Client: My target is large ribosomal subunit protein bL21.

Target sequence: MYAIIESGGKQYKVQEGSAINVEKLDAEVGTTVEISKVLLVGNDGKVTVGTPVVEGSKVVAKILEHGKAKKVIAFRYKPKKHVRVKKGHRQPYTKIAIESISI

Starting minibinder: SQEEEDARFLRMLRRIARNLKRRLDRAEAEGASAAKVYRLRTQLTVLRAIIDDIVDNAGPGMFEKYMRVLRENAKSPTARAILQRVLRAMQ

Here is the predicted structure of the unmutated complex.
Amino acid sequence: MYAIIESGGKQYKVQEGSAINVEKLDAEVGTTVEISKVLLVGNDGKVTVGTPVVEGSKVVAKILEHGKAKKVIAFRYKPKKHVRVKKGHRQPYTKIAIESISI
Amino acid sequence: SQEEEDARFLRMLRRIARNLKRRLDRAEAEGASAAKVYRLRTQLTVLRAIIDDIVDNAGPGMFEKYMRVLRENAKSPTARAILQRVLRAMQ
């Protein structure tokens, strides 16, 4: 069984027992969250597509950690002045473990 | 043959996914509305999940099975849009 969930404006394919990094969630490490924005559920070749969500379904996930991705250089090129403005950026994320997918 | 039909169907779905990816990239580059970007991204994500499901559960008659999946879910705007793209590609 797998699901497509939406969190933080992004979509993720998940299965029970998988762990993924999502856009940062405002929840403490070690707590659980319920994700009701389930866009699709697939189980043994049966696929249900939400309208826009699959009603009666939810994904329970545990917060494993919060972090920031590796530093990348973000810059704005100013052609008129021939100057590069460099700015380091690290995208905040939350790692979650999928505990259950229920229909 | 059924084998030829199934192989054509998978190739067609992959082609539709590539076309959706190009449309999504163009929409993002042109600064299209958030609603348009969301629709294209959702269609692409769902279609890729269906393609993965076909690959994982491949067996005879996958064309008929997944056409039925799309029709049974046609109340979903996302599934309906994918179905319409498939039907146009079959013409």
């Amino acid at each position: 069984m797998y699901a497509i969930i939406e969190s933080g404006g992004k979509q993720y394919k998940v299965q029970e027992g998988s762990a993924i990094n999502v856009e940062k969630l405002d929840a403490e490490v070690g707590t659980t969250v319920e994700i009701s924005k389930v866009l699709l559920v697939g189980n043994d070749g049966k696929v249900t597509v939400g309208t826009p969500v699959v009603e009666g379904s939810k994904v329970v996930a545990k917060i494993l950690e919060h972090g920031k991705a590796k530093k990348v250089i973000a810059f704005r090129y100013k052609p008129k002045k021939h100057v590069r403005v460099k700015k380091g950026h690290r995208q905040p994320y939350t790692k979650i473990a999928i505990e259950s997918i229920s229909i | 043959s059924q084998e030829e039909e199934d192989a054509r169907f998978l190739r067609m779905l992959r082609r539709i996914a590539r076309n959706l990816k190009r449309r999504l990239d163009r929409a993002e580059a042109e600064g299209a509305s958030a609603a348009k970007v969301y629709r294209l991204r959702t269609q692409l994500t769902v279609l890729r999940a269906i393609i993965d499901d076909i690959v994982d559960n491949a067996g005879p008659g996958m064309f008929e099975k997944y056409m039925r999946v799309l029709r049974e879910n046609a109340k979903s705007p996302t599934a309906r849009a994918i179905l319409q793209r498939v039907l146009r590609a079959m013409q």

Consultant: Every structure and binding outcome here is a computer prediction, not a measurement.

Client: I only have budget for variants that improve binding. Does A49I/K65F/N73M in the binder qualify?

Consultant: It doesn't; predicted binding drops sharply. In the starting binder, A49 on helix 2 rests against target I4. On helix 3, K65 meets target G45, and N73 hydrogen-bonds to the backbone of target V47 and V49. Methionine cannot replace those bonds, which may matter, but the variant has no reliable pose to show which swap hurts.

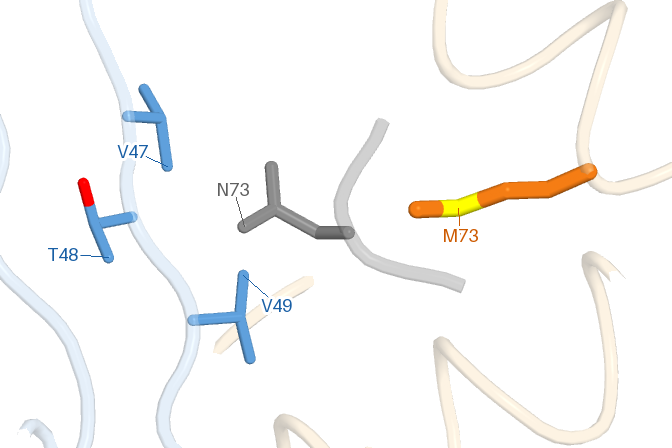
N73M overlaid on the earlier pose, with the old side chain gray, the new one orange, and target V47, T48 and V49 blue. Each close-up shows one of several predicted models, with close polar atoms joined by dashes; some don't hold up in repeat predictions, and the text doesn't count them.

Client: True or false: relative to the start, R41M/I54F/V55I would favor binding.

Consultant: True, as predicted, and this becomes the working design. M41 lies against target Q11 as arginine did, without the charge, while positions 54 and 55 make no lasting target contact before or after. Binder T45 gains a hydrogen bond to target Q11, V46 reaches target V49, and D53 meets target Y2, though K65 loses its packing against target G45. Helix 2 may sit better, but no single swap can take the credit.

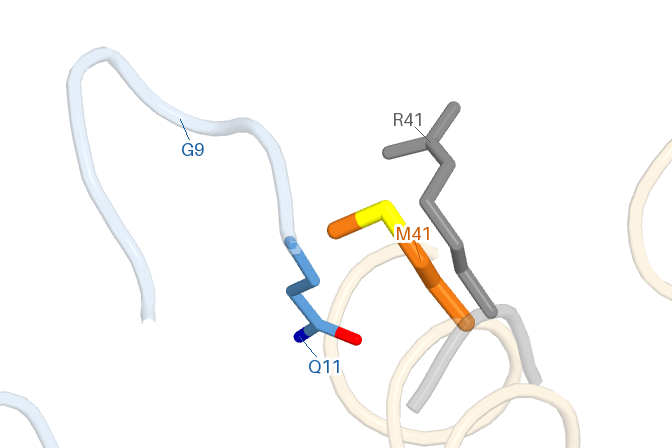
R41M beside target G9 and Q11.

Client: How does M41R/D52E/G61F affect the thermodynamic favorability of binding?

Consultant: It falls steeply in the prediction. E52 makes a salt bridge with target K13, which D52 only grazed, but the restored R41 hardly reaches target Q11, and binder T45 loses its packing against target I4 and Q11. Loop position 61 has no stable contact either way. The salt bridge apparently cannot make up for the lost packing.

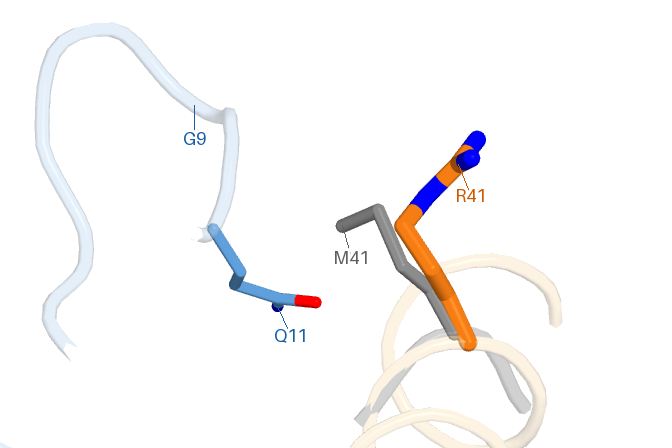
M41R beside target G9 and Q11.

Client: Does the binder bind better with A79V/R88E?

Consultant: Yes, it is predicted to, so both swaps join the working design. On helix 4, V79 keeps alanine's contact with target V49 and offers it more nonpolar surface. Neither residue at 88 steadily touches the target. Binder D53 gains a hydrogen bond to target Y2, while S76 stops packing against target V49. Valine is a plausible contributor, though it isn't tested alone.

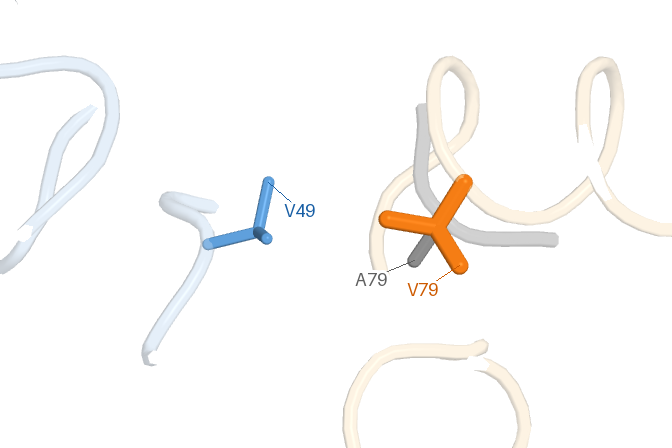
A79V next to target V49.

Client: Compare Y38L/D52I/N73R with the working design: which binds more tightly?

Consultant: The working design, by a wide predicted margin. Its Y38 hydrogen-bonds to target E6, its D52 forms a salt bridge with target K13, and its N73 bonds to the target backbone. Leucine and isoleucine cannot supply those polar interactions, and arginine is much longer than asparagine. The variant cannot be placed with confidence, so these are inferred causes.

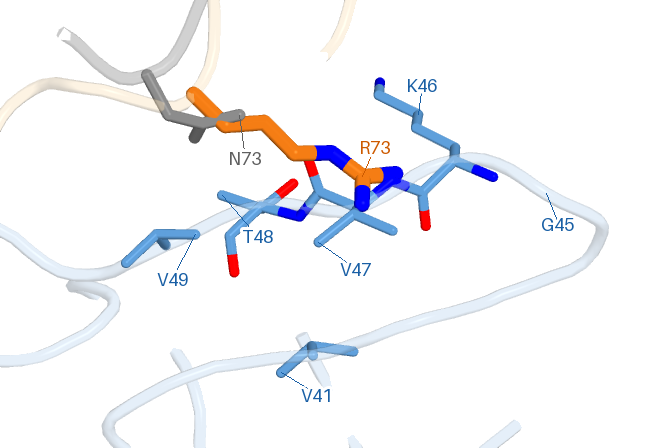
N73R overlaid on the earlier pose near target V47, T48 and V49.

Client: Rank Y38Q/V46I/D52N against the working design: which binds more strongly?

Consultant: The working design is predicted to be far stronger. Glutamine removes the ring that lies against target E6, and asparagine removes the charge that pairs with target K13. V46I enlarges a side chain touching target L40 and V49. With no dependable pose and several swaps together, I can't separate their effects.

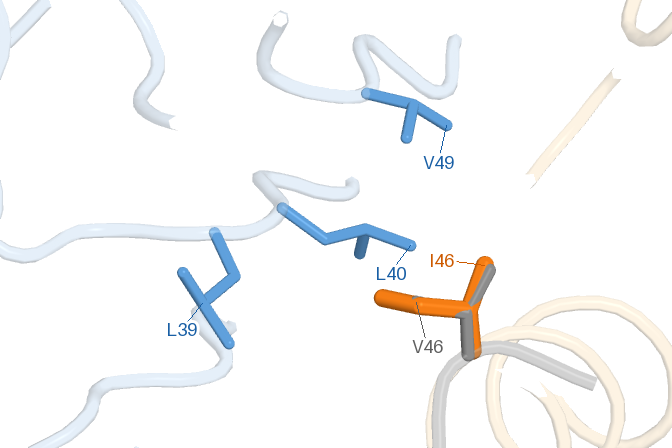
V46I among target L39, L40 and V49.

Client: Does T45Y/D52Y/N57Q improve binding enough to earn a place in my budget?

Consultant: No; computed binding is much weaker. Binder T45 fits against target I4 and Q11 and hydrogen-bonds to the latter, in a space that may be too tight for tyrosine. D52Y also gives up the salt bridge to target K13, while N57 only skims target G45. Where the new side chains settle is uncertain.

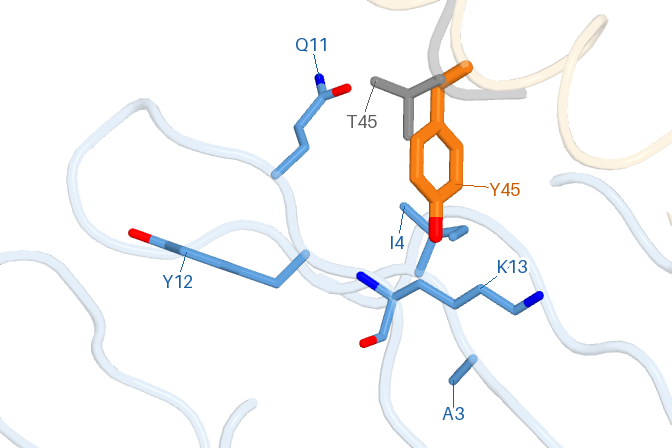
T45Y overlaid on the earlier pose near target I4, Q11 and K13.

Client: True or false: relative to the working design, T42K/T45Y would favor binding.

Consultant: False; it is expected to disfavor binding heavily. Both binder threonines hydrogen-bond to target Q11 from neighboring turns of helix 2. A long lysine and a bulky tyrosine probably cannot reproduce that close arrangement, and no convincing pose emerges.

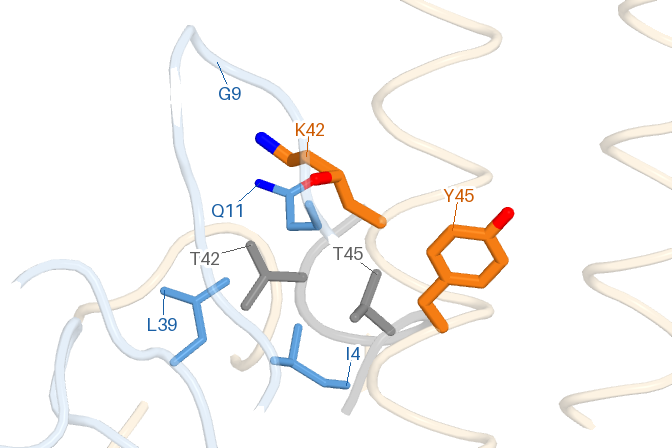
T42K/T45Y with target I4, G9, Q11 and L39.

Client: What happens to the favorability of binding with Y38N/T45Y/N73R?

Consultant: It is predicted to go down a long way. These swaps replace the binder's hydrogen-bonding partners for target E6, Q11 and the backbone of V47 and V49, and the new contacts are unresolved. Every variant carrying T45Y fares badly, which suggests crowding, although other swaps always accompany it.

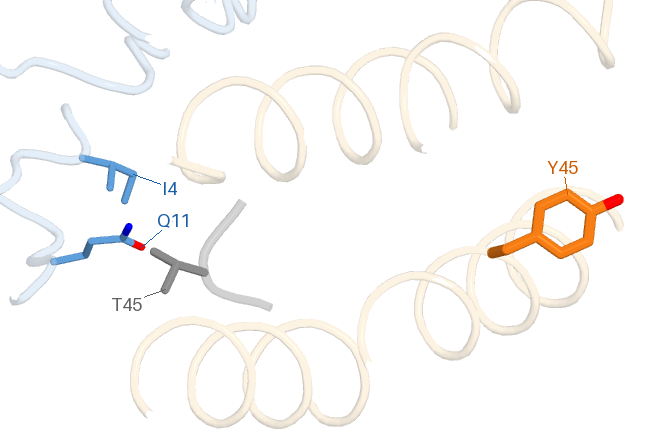
T45Y overlaid on the earlier pose beside target I4 and Q11.

Client: Is binding better with Y38E/T42F/D53E?

Consultant: No, far worse as modelled. E38 would put a negative charge beside target E6, where tyrosine offered a hydrogen bond. F42 lacks the hydroxyl that bonds to target Q11, and E53 lengthens the side chain paired with target Y2. Any of these could hurt, but there is no trustworthy pose to check against.

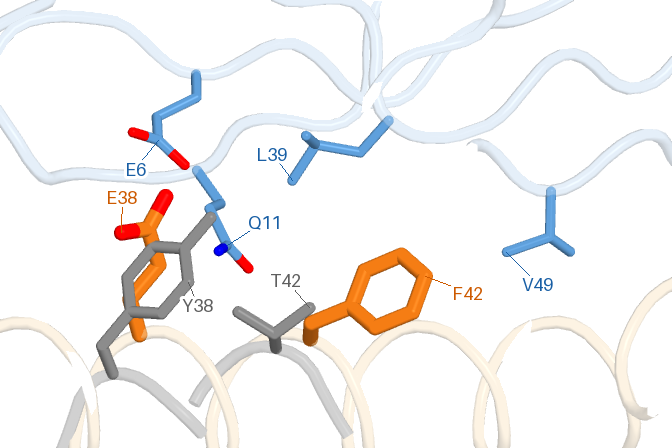
Y38E/T42F overlaid on the earlier pose with target E6, Q11, L39 and V49.

Client: Between A49M/S76N and the working design, which holds the target more tightly?

Consultant: The working design, and the predicted gap is large. Its A49 tucks against target I4 and L40, and its loop residue S76 hydrogen-bonds to the backbone of target G50. Both are small, so larger replacements may hold the surfaces apart. The variant's own placement is unclear.

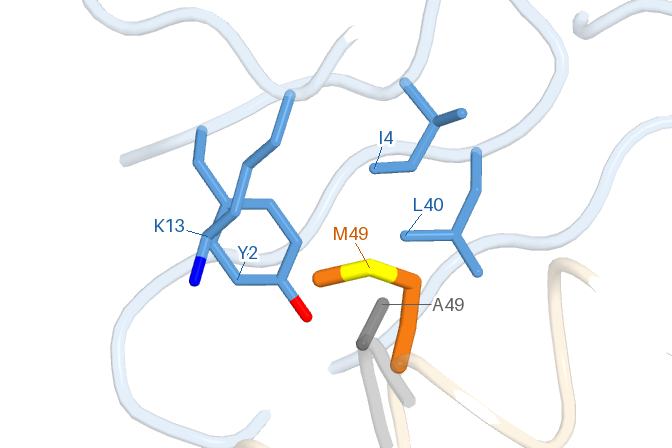
A49M among target Y2, I4, K13 and L40.

Client: Where does Y38M/N57D/S76T rank against the working design?

Consultant: Far below it in predicted binding, with no settled pose. Methionine cannot keep Y38's hydrogen bond to target E6. Threonine retains a hydroxyl at 76, but its extra methyl may crowd the backbone of target G50. N57D adds charge where the binder only brushes target G45.

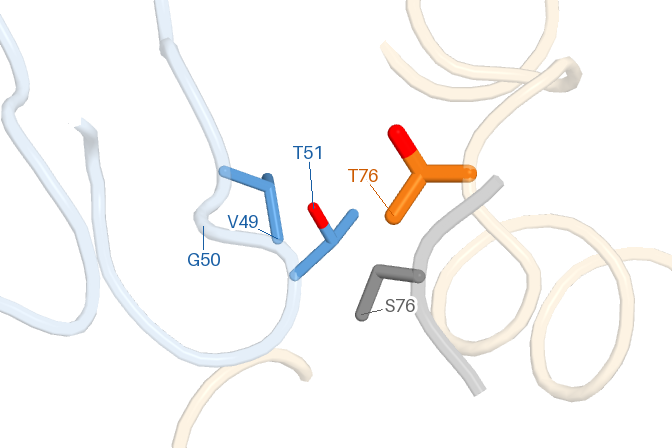
S76T beside target V49, G50 and T51.

Client: I can only pay for improved binding. Does M41H/T42L/D53I qualify?

Consultant: It doesn't; expected binding falls greatly. Leucine and isoleucine cannot make the hydrogen bonds that T42 forms with target Q11 and D53 with target Y2. Histidine also puts a rigid ring where flexible methionine lies against target Q11. The variant's contacts are uncertain, but these target residues seem to need their polar partners.

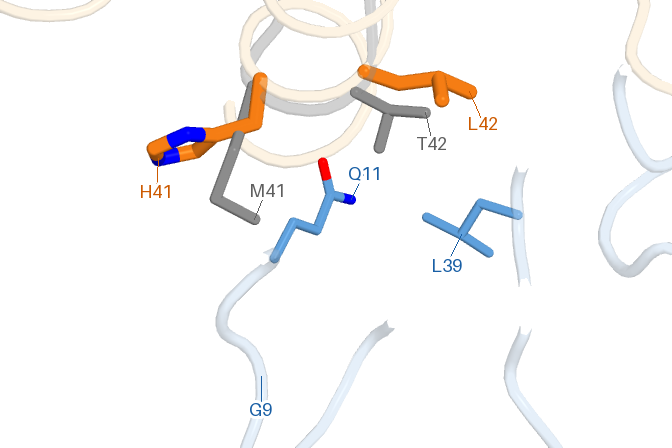
M41H/T42L overlaid on the earlier pose near target G9, Q11 and L39.

Client: True or false: V46I alone would favor binding over the working design.

Consultant: True; predicted binding improves, and the swap is carried forward. Like valine, I46 nestles against target L40 and V49, and its extra carbon probably fills that hydrophobic patch more fully. Binder D53 also gains contact with target V47. The earlier loss with Y38Q/V46I/D52N therefore likely comes from the other swaps or from the combination.

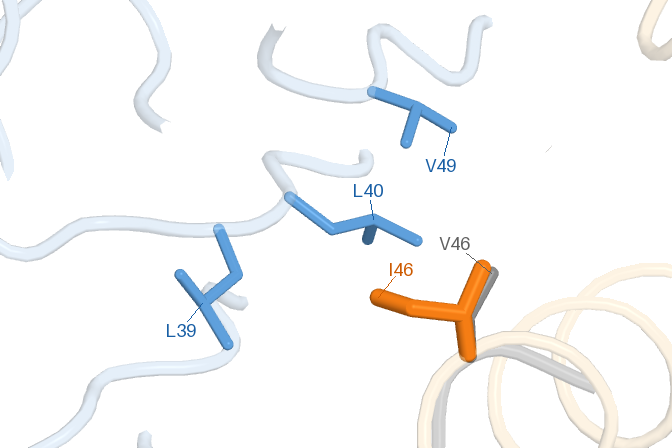
V46I with target L39, L40 and V49.

Client: How does the favorability of binding respond to E28K/N57K/E64K?

Consultant: It drops sharply in the prediction. Binder E28 on helix 1 and E64 on helix 3 have no lasting target contact, and N57 only grazes target D44 and G45. Lysine near that aspartate might look attractive, yet no reliable pose results. The contacts don't explain this loss; the large shift toward positive charge is one possibility.

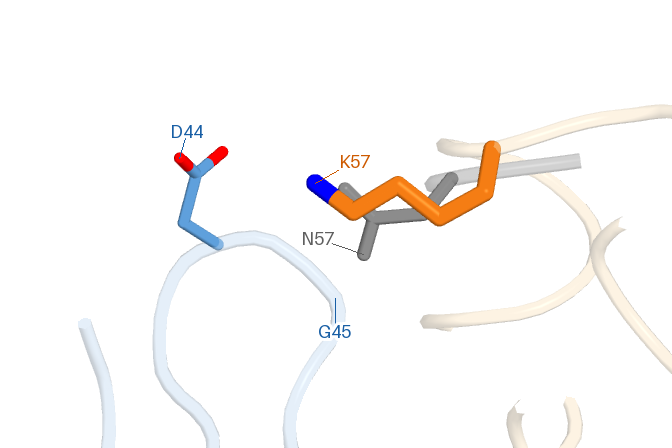
N57K beside target D44 and G45.

Client: Does E5L/E64K/K65G make the binder bind better?

Consultant: No, it is predicted to bind much worse. Binder E5 and E64 make no steady contact, and K65 scarcely reaches target G45, so the old contacts say little and the new ones are unresolved. Glycine may destabilize helix 3, which carries the binder's V69 and N73 to the target.

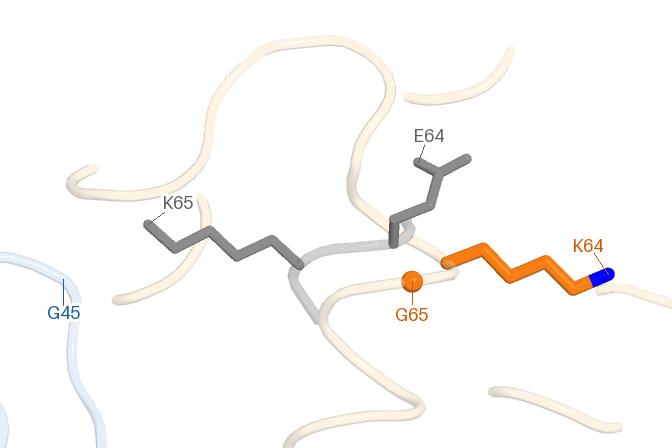
E64K/K65G overlaid on the earlier pose near target G45.

Client: Compare A49V/D52I/K75R with the working design: which is the tighter binder?

Consultant: The working design, by far, in the predictions. Here D52 only lightly touches target K13, as K75 does target T51, whereas A49 sits against target I4. Branched valine may be too wide there, in line with the isoleucine and methionine variants, but there is no firm pose to confirm it.

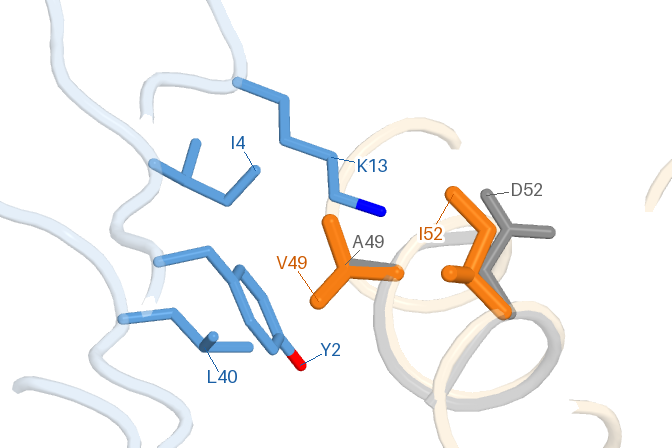
A49V/D52I overlaid on the earlier pose with target Y2, I4, K13 and L40.

Client: Rank N57K/A58D against the working design: which is stronger?

Consultant: The working design has much stronger computed binding. Its N57 just skims target D44 and G45, and loop residue A58 has no stable contact. The variant cannot be placed reliably, and lost contacts don't account for that. The swaps might disturb the end of helix 2.

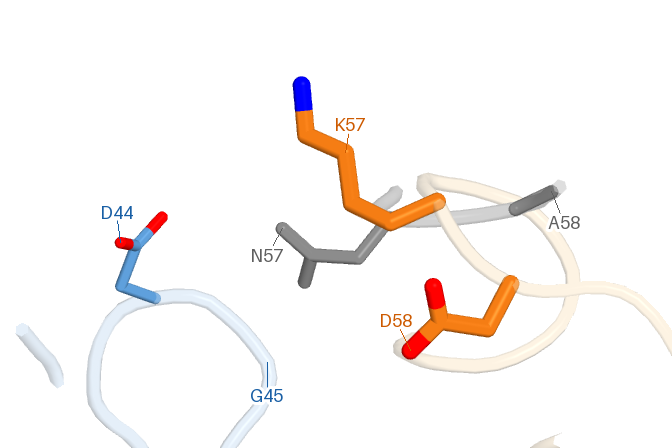
N57K/A58D overlaid on the earlier pose beside target D44 and G45.

Client: Would D52E/E64K qualify for my budget by improving binding?

Consultant: It wouldn't; predicted binding goes down steeply. Glutamate could reach further toward target K13 than the lightly touching D52, but no dependable pose supports that here. Every variant with E64K does badly, as do both with D52E. Neither swap is isolated, and since E64 has no steady target contact, the cause stays open.

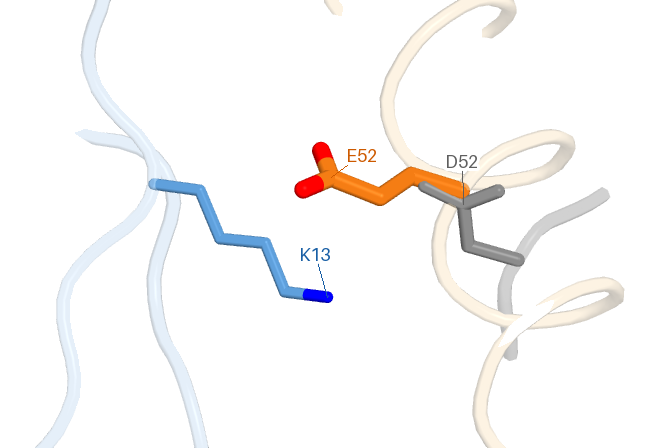
D52E next to target K13.

Client: Which design is best overall?

Consultant: The one carrying R41M/V46I/I54F/V55I/A79V/R88E. It is predicted to bind far better than the start, with a confidently modelled interface.

Final sequence: SQEEEDARFLRMLRRIARNLKRRLDRAEAEGASAAKVYRLMTQLTILRAIIDDFIDNAGPGMFEKYMRVLRENAKSPTVRAILQRVLEAMQ

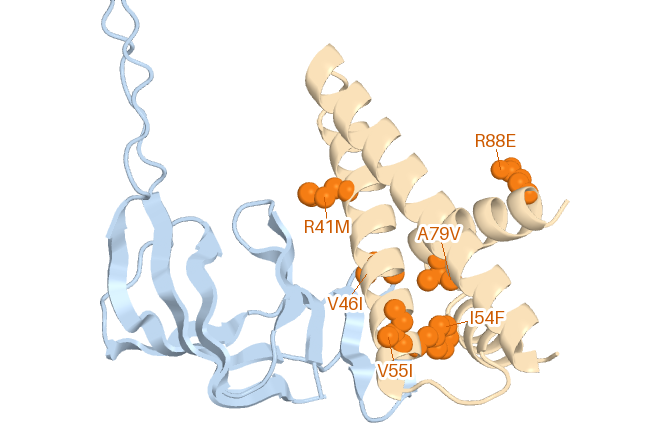
The whole final complex, with the target pale blue, the binder pale orange, and side chains that differ from the start as orange spheres.

Client: What does this target want from a binder?

Consultant: The predictions favor closely fitted nonpolar side chains over the target's strands. Binder I46 covers target L40 and V49, V79 also meets target V49, V69 meets target V47, and a small A49 fits against target I4. Modest growth can help, but V46I is the only swap shown to do so alone.

Around that patch, they favor keeping specific hydrogen bonds. Binder Y38 pairs with target E6 and D53 with target Y2. The short hydroxyl side chains of T42 and T45 engage target Q11, with M41 packed alongside. Binder N73 bonds to the backbone of target V47 and V49, and S76 to that of target G50. The salt bridge from binder D52 to target K13 comes and goes, though no variant replacing that aspartate improves.

They disfavor variants that add bulk at binder positions 42, 45 or 49, replace the hydrogen-bonding residues, alter N57, or put lysine at 64. Those warnings all come from combined swaps, which can hide a useful change, as happens with V46I. The favored course is to keep the polar contacts and refine the hydrophobic fit one small swap at a time.